# Fitting an antibody to a fibronectin type-III domain of myomesin-3

How does an antibody grip a surface made of short stretches of strand and long, proline-rich loops? Such a site mixes greasy patches with charged side chains and exposed backbone, and any polar group stripped of water needs a new partner. Our target is a fibronectin type-III domain of human myomesin-3, and our binder is an antibody Fv.

Target: PPYDVRASEVRATSLVLQWEPPLYMGAGPVTGYHVSFQEEGSEQWKPVTPGPISGTHLRVSDLQPGKSYVFQVQAMNSAGLGQPSMPTDPVLLEDK

Starting binder: VH: EVQLVESGGGLVKPGGSLKLSCAASGFIFSDAWMSWVRQTPEKRLEWVAMIKDDETSIYYPDSVKGRFTISRDNAKNTLYLQMSSLRSEDTAMYYCARERQAGQRPYWGQGTLVTVSS VL: DIQMTQSPASQSASLGESVTITCLASQTVYNYVAWYQQKPGKSPQLLIYAAKYLEDGVPSRFSGSGSGTKFSFKISSLQAEDFVSYYCQQNYNQKWTFGGGTKLEIK

Predicted structure:
Amino acid sequence: PPYDVRASEVRATSLVLQWEPPLYMGAGPVTGYHVSFQEEGSEQWKPVTPGPISGTHLRVSDLQPGKSYVFQVQAMNSAGLGQPSMPTDPVLLEDK
Amino acid sequence: EVQLVESGGGLVKPGGSLKLSCAASGFIFSDAWMSWVRQTPEKRLEWVAMIKDDETSIYYPDSVKGRFTISRDNAKNTLYLQMSSLRSEDTAMYYCARERQAGQRPYWGQGTLVTVSS
Amino acid sequence: DIQMTQSPASQSASLGESVTITCLASQTVYNYVAWYQQKPGKSPQLLIYAAKYLEDGVPSRFSGSGSGTKFSFKISSLQAEDFVSYYCQQNYNQKWTFGGGTKLEIK
């Protein structure tokens, strides 16, 4: 799975999410990433973007200020989605 | 509240050019992924361009690549579509859209009509 | 390009019935399929994303299913406002494509 999933540049409604590609790729090279989020207190993971991400970073926007979110990332290859990363700690949306 | 208002449509002859604009408000435009989607008279929907927040991640389908250019002016909260070498099959209602992100639903404008005919 | 073959092109049904609309992708798009509703004179509105998740505010009578190449969209207990047009869309690759649409008509 991807690792070192971390948030930075946290603002009132957005943040930058970065991660490292998986150490072991299994059935072939990574073709993209599936990024998911969860509102604090929810148990349901929702996709952040409409489609997969080709790089290892993403500005996540349109979040609600004052709320906390948890993120995870799955690598994709020709065989499908891999195991999810460890989720981030909750990230509170506020200007820093 | 989110608003997307398209303008710049009209009648143009084949081979001509036209520039569409989309004025955005009600959200942080510079953070958003933006698209143009068109609907033909036969009611077919066709995605024609997308630009991410970084302004350099830009995507087109083969049908318009090389003829259409999407761009954005984050200082003016405006999305653009420069169309050139227009053909009759480019006749459509052109919608400006903010893409779904972070669980937020996508939002589409009301469209601007482009008619390409002799 | 990935082709999305949507069927049927039109469908008649009565209030209270259920209908199912199908999209076939020319190659796997995994679960990256959306379903849109379009009322006359309006732009399309997202109903379902990632094949099965309802957009907030969408009534539970709408549902989606499928993965890979075959996707289904179902409306249970049809109401008068549901007799409009519906489109599937793949958003797996950067060249997103739509199905040809289904016009739902009241009998």

All structures and outcomes here are computed, not measured. Binder residues carry H: or L: for the heavy or light chain, and target residues have no prefix. Numbering is sequential along each chain. Each mutant is built on the reference, the best design so far.

## 1. H:Asp31Lys and H:Trp33Leu

H:Asp31 rests on Ser61 and hydrogen-bonds to it through the backbone, while H:Trp33 covers Thr49, Ile53 and Leu58. This mutant is predicted to bind far less tightly than the reference.

No reliable pose emerges. Leucine may be too small to replace the indole, but the charge reversal could also be responsible.

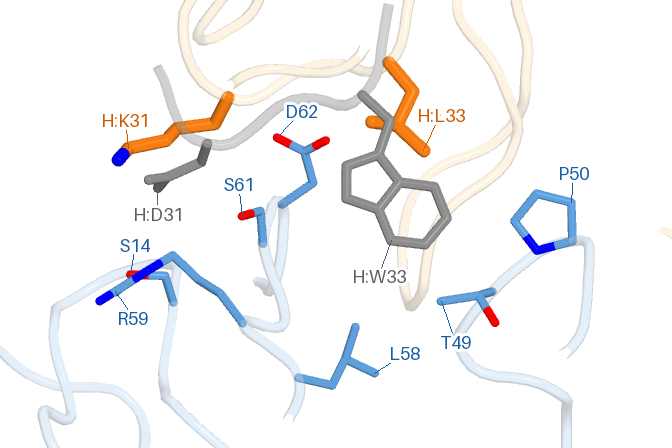
H:Asp31Lys and H:Trp33Leu near Thr49, Leu58 and Ser61, with old side chains gray, new ones orange and target residues blue. In every panel, a dashed line is a polar contact in that particular model; the description keeps to bonds found in a majority of the models.

## 2. H:Glu99Met and L:Tyr92Arg

H:Glu99 grazes Pro50, and L:Tyr92 lies against Pro52 and Met76. With both substitutions, predicted affinity falls.

The model cannot place this binder with confidence, so there are no contacts to explain the loss.

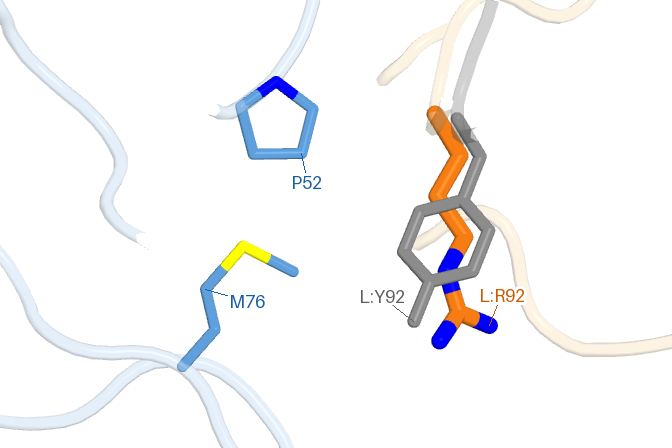
L:Tyr92Arg beside Pro52 and Met76.

## 3. H:Gln101Pro and L:Asn91Thr

H:Gln101 hydrogen-bonds to the Arg59 backbone, and L:Asn91 sits on Pro50. Recognition should continue essentially unaltered.

The proline settles against Ser61 and Asp62, the threonine hydrogen-bonds to the Pro50 backbone, and H:Arg98 gains a salt bridge with Asp62. These gains may offset the lost glutamine bond. The reference stays.

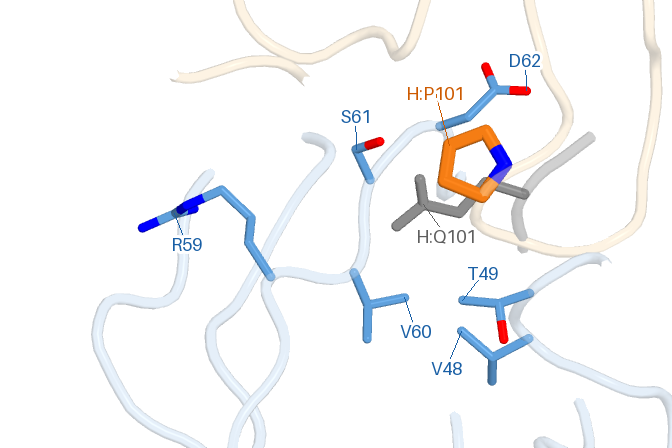
H:Gln101Pro near Arg59, Ser61 and Asp62.

## 4. H:Ile28Lys and H:Gly103Asp

H:Ile28 only brushes Thr13, as H:Gly103 does Phe37. After these changes, the binder is expected to hold about as tightly as the reference.

The aspartate meets Phe37 and hydrogen-bonds to Tyr69, but sits near Glu39, while the lysine approaches Arg11. Repulsion between like charges plausibly cancels the gains.

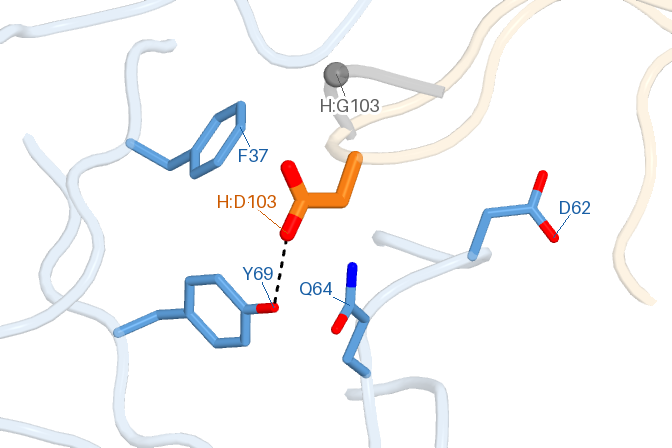
H:Gly103Asp near Phe37 and Tyr69.

## 5. H:Gln101Tyr and H:Gln104Glu

Both glutamines hydrogen-bond to target backbone, H:Gln101 at Arg59 and H:Gln104 at Asp62. The mutant should bind much less tightly than the reference.

There is no dependable pose to inspect. Glutamate could repel Asp62, and tyrosine could crowd the site, but neither is tested alone.

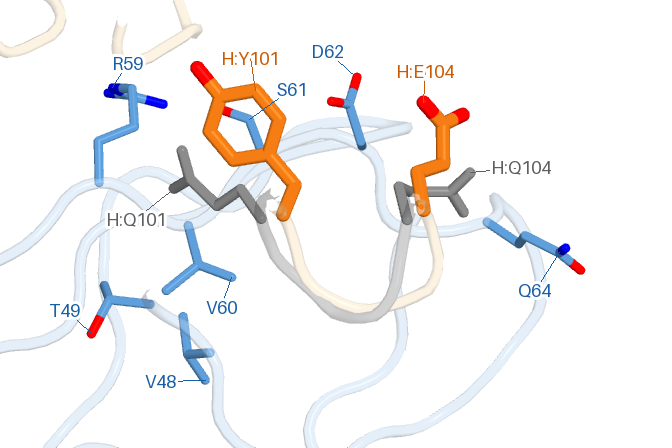
H:Gln101Tyr and H:Gln104Glu near Arg59 and Asp62.

## 6. H:Ile28Asn and H:Gln104His

H:Ile28 skims Thr13, and H:Gln104 leans on Asp62 while bonding to its backbone. If the binder carries this pair, its computed affinity holds steady.

The asparagine finds no lasting partner. Histidine still leans on Asp62 without the hydrogen bond, suggesting that bond is dispensable.

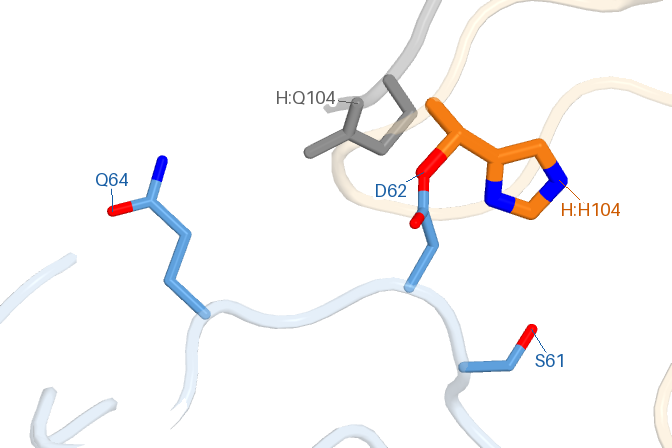
H:Gln104His beside Asp62.

## 7. H:Asp31Asn and L:Tyr92Asp

H:Asp31 contacts Ser61, and L:Tyr92 covers Pro52 and Met76. Predicted recognition is about the same.

Asparagine still touches Ser61, though the backbone bond goes, and the new aspartate hardly reaches the tyrosine's partners. Compensation may come from a salt bridge between H:Asp53 and Arg59 and a backbone bond between H:Gly103 and Asp62.

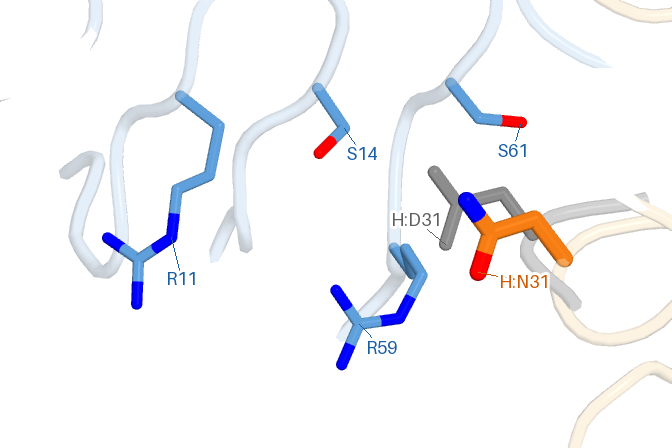
H:Asp31Asn near Arg59 and Ser61.

## 8. H:Asp53Thr and L:Tyr49Ser

H:Asp53 lightly touches Arg59, and the framework residue L:Tyr49 rests on Pro47. Following these substitutions, the binder should hold on about as well as before.

Threonine makes no stable contact, and serine scarcely reaches Pro47. New salt bridges, H:Arg98 to Asp62 and L:Asp56 to Lys46, may make up the difference.

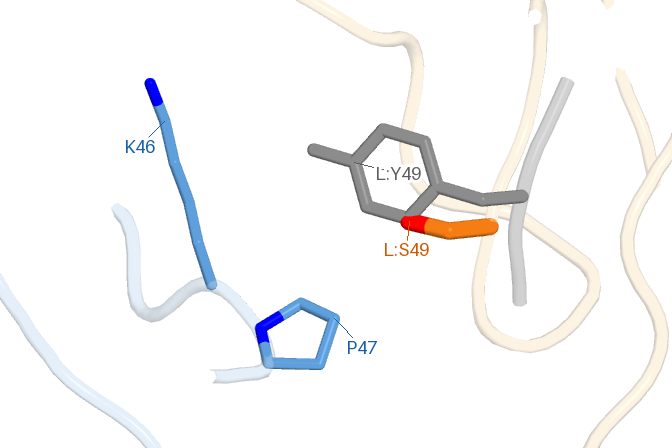
L:Tyr49Ser near Lys46 and Pro47.

## 9. H:Ala102Pro and H:Gly103Glu

H:Ala102 touches Leu63 and pairs backbone to backbone with Val48, while H:Gly103 grazes Phe37. This mutant is predicted to match the reference.

Proline has no amide hydrogen to donate, and the Val48 bond disappears, but its ring nestles among Phe37, Val48, Ser61 and Leu63. Glutamate hydrogen-bonds to Tyr69. The trade appears even.

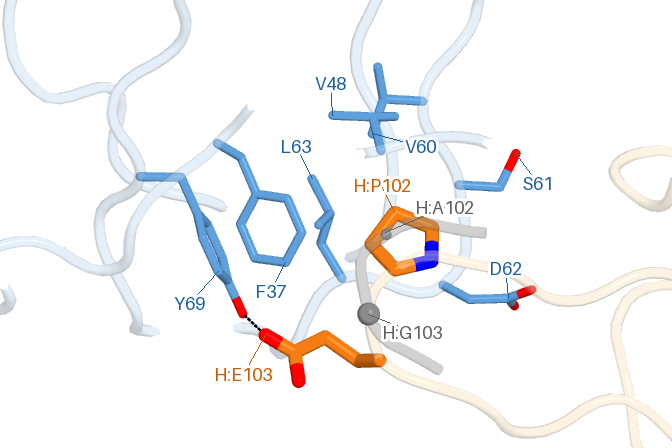
H:Ala102Pro and H:Gly103Glu near Phe37, Val48, Leu63 and Tyr69.

## 10. L:Tyr49Ile and L:Tyr92Arg

These tyrosines cover Pro47 and the Pro52–Met76 patch, respectively. With both replaced, modelled affinity changes little.

Isoleucine keeps the Pro47 contact, while arginine just skims Pro52. Since L:Tyr92Arg is tolerated here, H:Glu99Met becomes the likelier cause of mutant 2's loss, although the backgrounds differ.

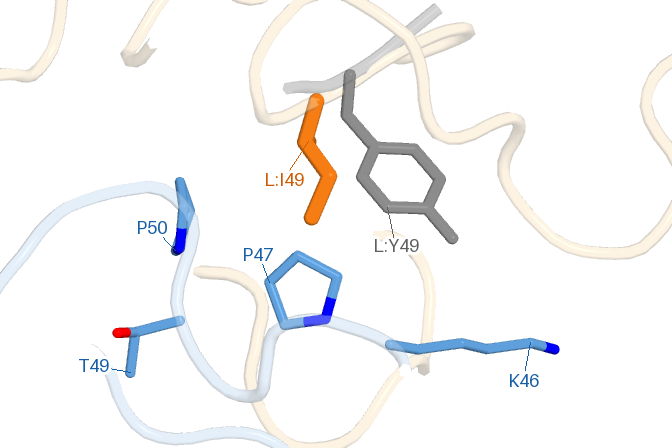
L:Tyr49Ile beside Pro47.

## 11. L:Tyr30Ser and L:Asp56Phe

L:Tyr30 lies on Met76 and Gly80 and hydrogen-bonds to the Asn77 backbone; L:Asp56 brushes Lys46. Recognition is expected to carry on much as before.

Serine only grazes Leu81, and phenylalanine finds no regular partner. H:Trp33 picks up Pro50, but the contacts do not readily explain why losing the tyrosine costs so little. The starting design remains the reference.

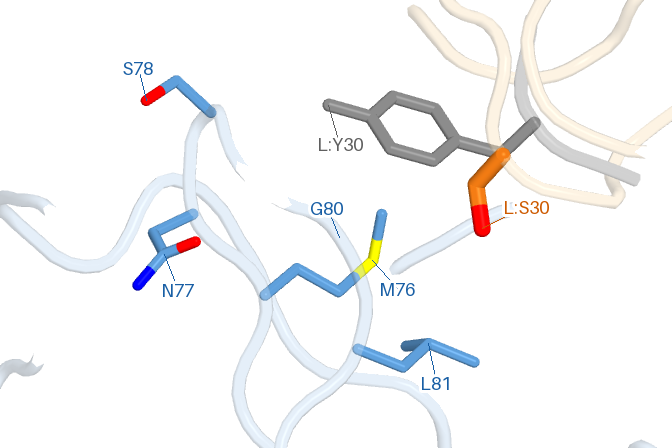
L:Tyr30Ser near Met76, Asn77, Gly80 and Leu81.

## 12. H:Lys52Trp and L:Asn91Arg

H:Lys52 has no consistent target contact, and L:Asn91 sits on Pro50. With these substitutions, the binder is predicted to bind more tightly, and it becomes the reference.

Tryptophan reaches Ile53, and arginine keeps the Pro50 contact. H:Trp33 also gains Pro50, and H:Arg98 pairs with Asp62, though both contacts have appeared without benefit before. Covering the greasy Ile53 is a plausible advantage, but the substitutions share the credit.

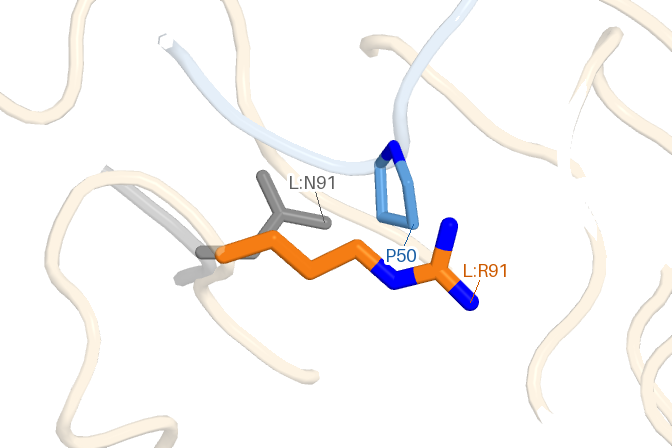
L:Asn91Arg beside Pro50.

## 13. H:Glu99His and H:Gln104Gly

In the new reference, H:Glu99 brushes Asp62, and H:Gln104 bonds to that residue's backbone. The mutant should bind more tightly still, so both substitutions carry forward.

The new residues make only glancing contacts, histidine with Pro50 and glycine with Asp62, while H:Ala102 regains Leu63 and H:Asp31 regains Ser61. Removing an acid near Asp62 cannot be the whole story, since H:Glu99Met does that too. The pair may let the loop seat better.

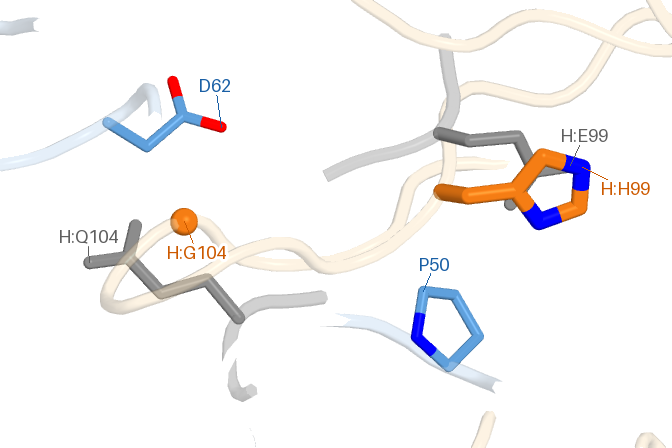
H:Glu99His and H:Gln104Gly near Pro50 and Asp62.

## 14. L:Tyr32Phe and L:Tyr92Phe

L:Tyr32 hydrogen-bonds to His34 and touches Gly51, Pro52 and Met76; L:Tyr92 covers Pro52 and Met76. Without their hydroxyls, predicted affinity rises, giving a new reference.

Both rings now lie against His34 and Leu81. L:Phe92 also covers Met76 and Gly80 and bonds to His34 through its backbone. L:Tyr30 lets go of Met76 and Asn77, while H:Arg100 gains a salt bridge with Asp62. Less polar rings probably sit more comfortably on this largely hydrophobic patch.

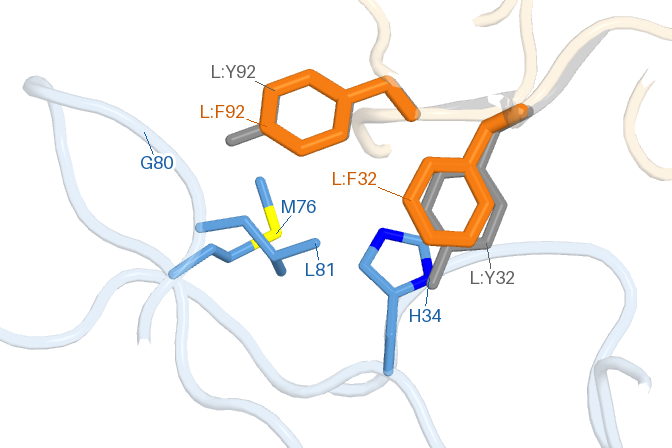
L:Tyr32Phe and L:Tyr92Phe near His34, Met76, Gly80 and Leu81, with the old binder laid onto the new pose.

## 15. H:Trp52Arg and L:Arg91Gln

H:Trp52 rests on Ile53, and L:Arg91 on Pro50. Recognition is predicted to deteriorate, so the reference stays.

Glutamine keeps Pro50, but the new arginine merely skims Ile53 and its neighbors, and the H:Arg100 salt bridge disappears. A flexible, charged chain is probably a poor stand-in for the broad indole, though the change at L:91 may contribute.

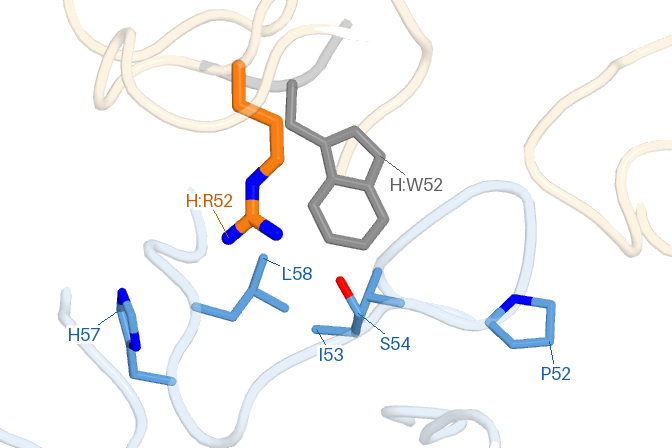
H:Trp52Arg near Ile53, Ser54, His57 and Leu58.

## 16. H:Trp52Phe and H:Tyr59Phe

H:Trp52 covers Ile53, and H:Tyr59 hydrogen-bonds to Ser54. Following these substitutions, the binder is expected to bind far less tightly.

Neither phenylalanine keeps a steady contact. The pose shifts, and H:Arg100 loses Asp62. The smaller ring may fall short of Ile53, and the missing hydroxyl rules out the Ser54 bond; their effects cannot be separated.

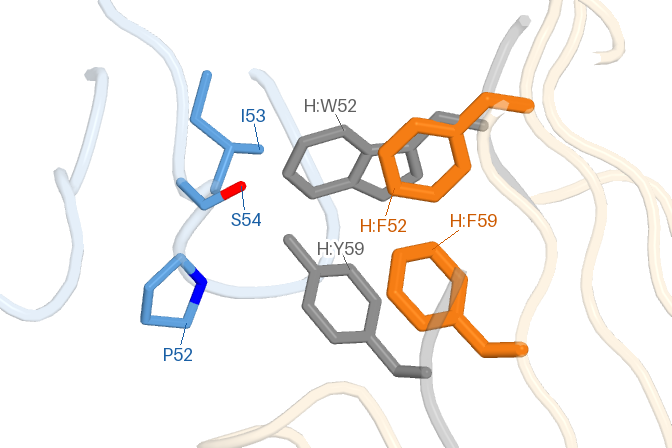
H:Trp52Phe and H:Tyr59Phe near Ile53 and Ser54.

## What this target wants

The best design is mutant 14, carrying H:Lys52Trp, H:Glu99His, H:Gln104Gly, L:Tyr32Phe, L:Asn91Arg and L:Tyr92Phe. It is predicted to bind far better than the start, with moderate confidence in the modelled interface.

Final binder: VH: EVQLVESGGGLVKPGGSLKLSCAASGFIFSDAWMSWVRQTPEKRLEWVAMIWDDETSIYYPDSVKGRFTISRDNAKNTLYLQMSSLRSEDTAMYYCARHRQAGGRPYWGQGTLVTVSS VL: DIQMTQSPASQSASLGESVTITCLASQTVYNFVAWYQQKPGKSPQLLIYAAKYLEDGVPSRFSGSGSGTKFSFKISSLQAEDFVSYYCQQRFNQKWTFGGGTKLEIK

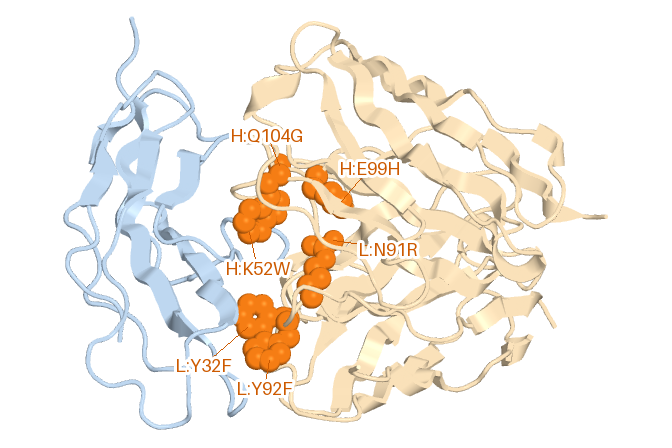
The final complex, with the target pale blue, the binder pale orange and substituted side chains as orange spheres.

The predictions favor large aromatics along the Thr49–Ser54 loop: tryptophans at H:33 and H:52 over Ile53, and tyrosine at H:59 to bond with Ser54. H:His99 and L:Arg91 add contact with Pro50. On the patch formed by His34, Met76 and Leu81, they favor phenylalanines at L:32 and L:92.

Around Asp62, the preferred arrangement has arginines at H:98 and H:100 and glycine at H:104, while H:Gln101 and H:Ala102 bond to target backbone. L:30 and L:49 appear tolerant of smaller residues.

The predictions argue against shrinking either tryptophan, removing the H:59 hydroxyl, placing methionine at H:99, or combining a bulky H:101 with an acidic H:104. Because every substitution comes with a partner, these preferences are firmer for the tested pairs than for any single residue.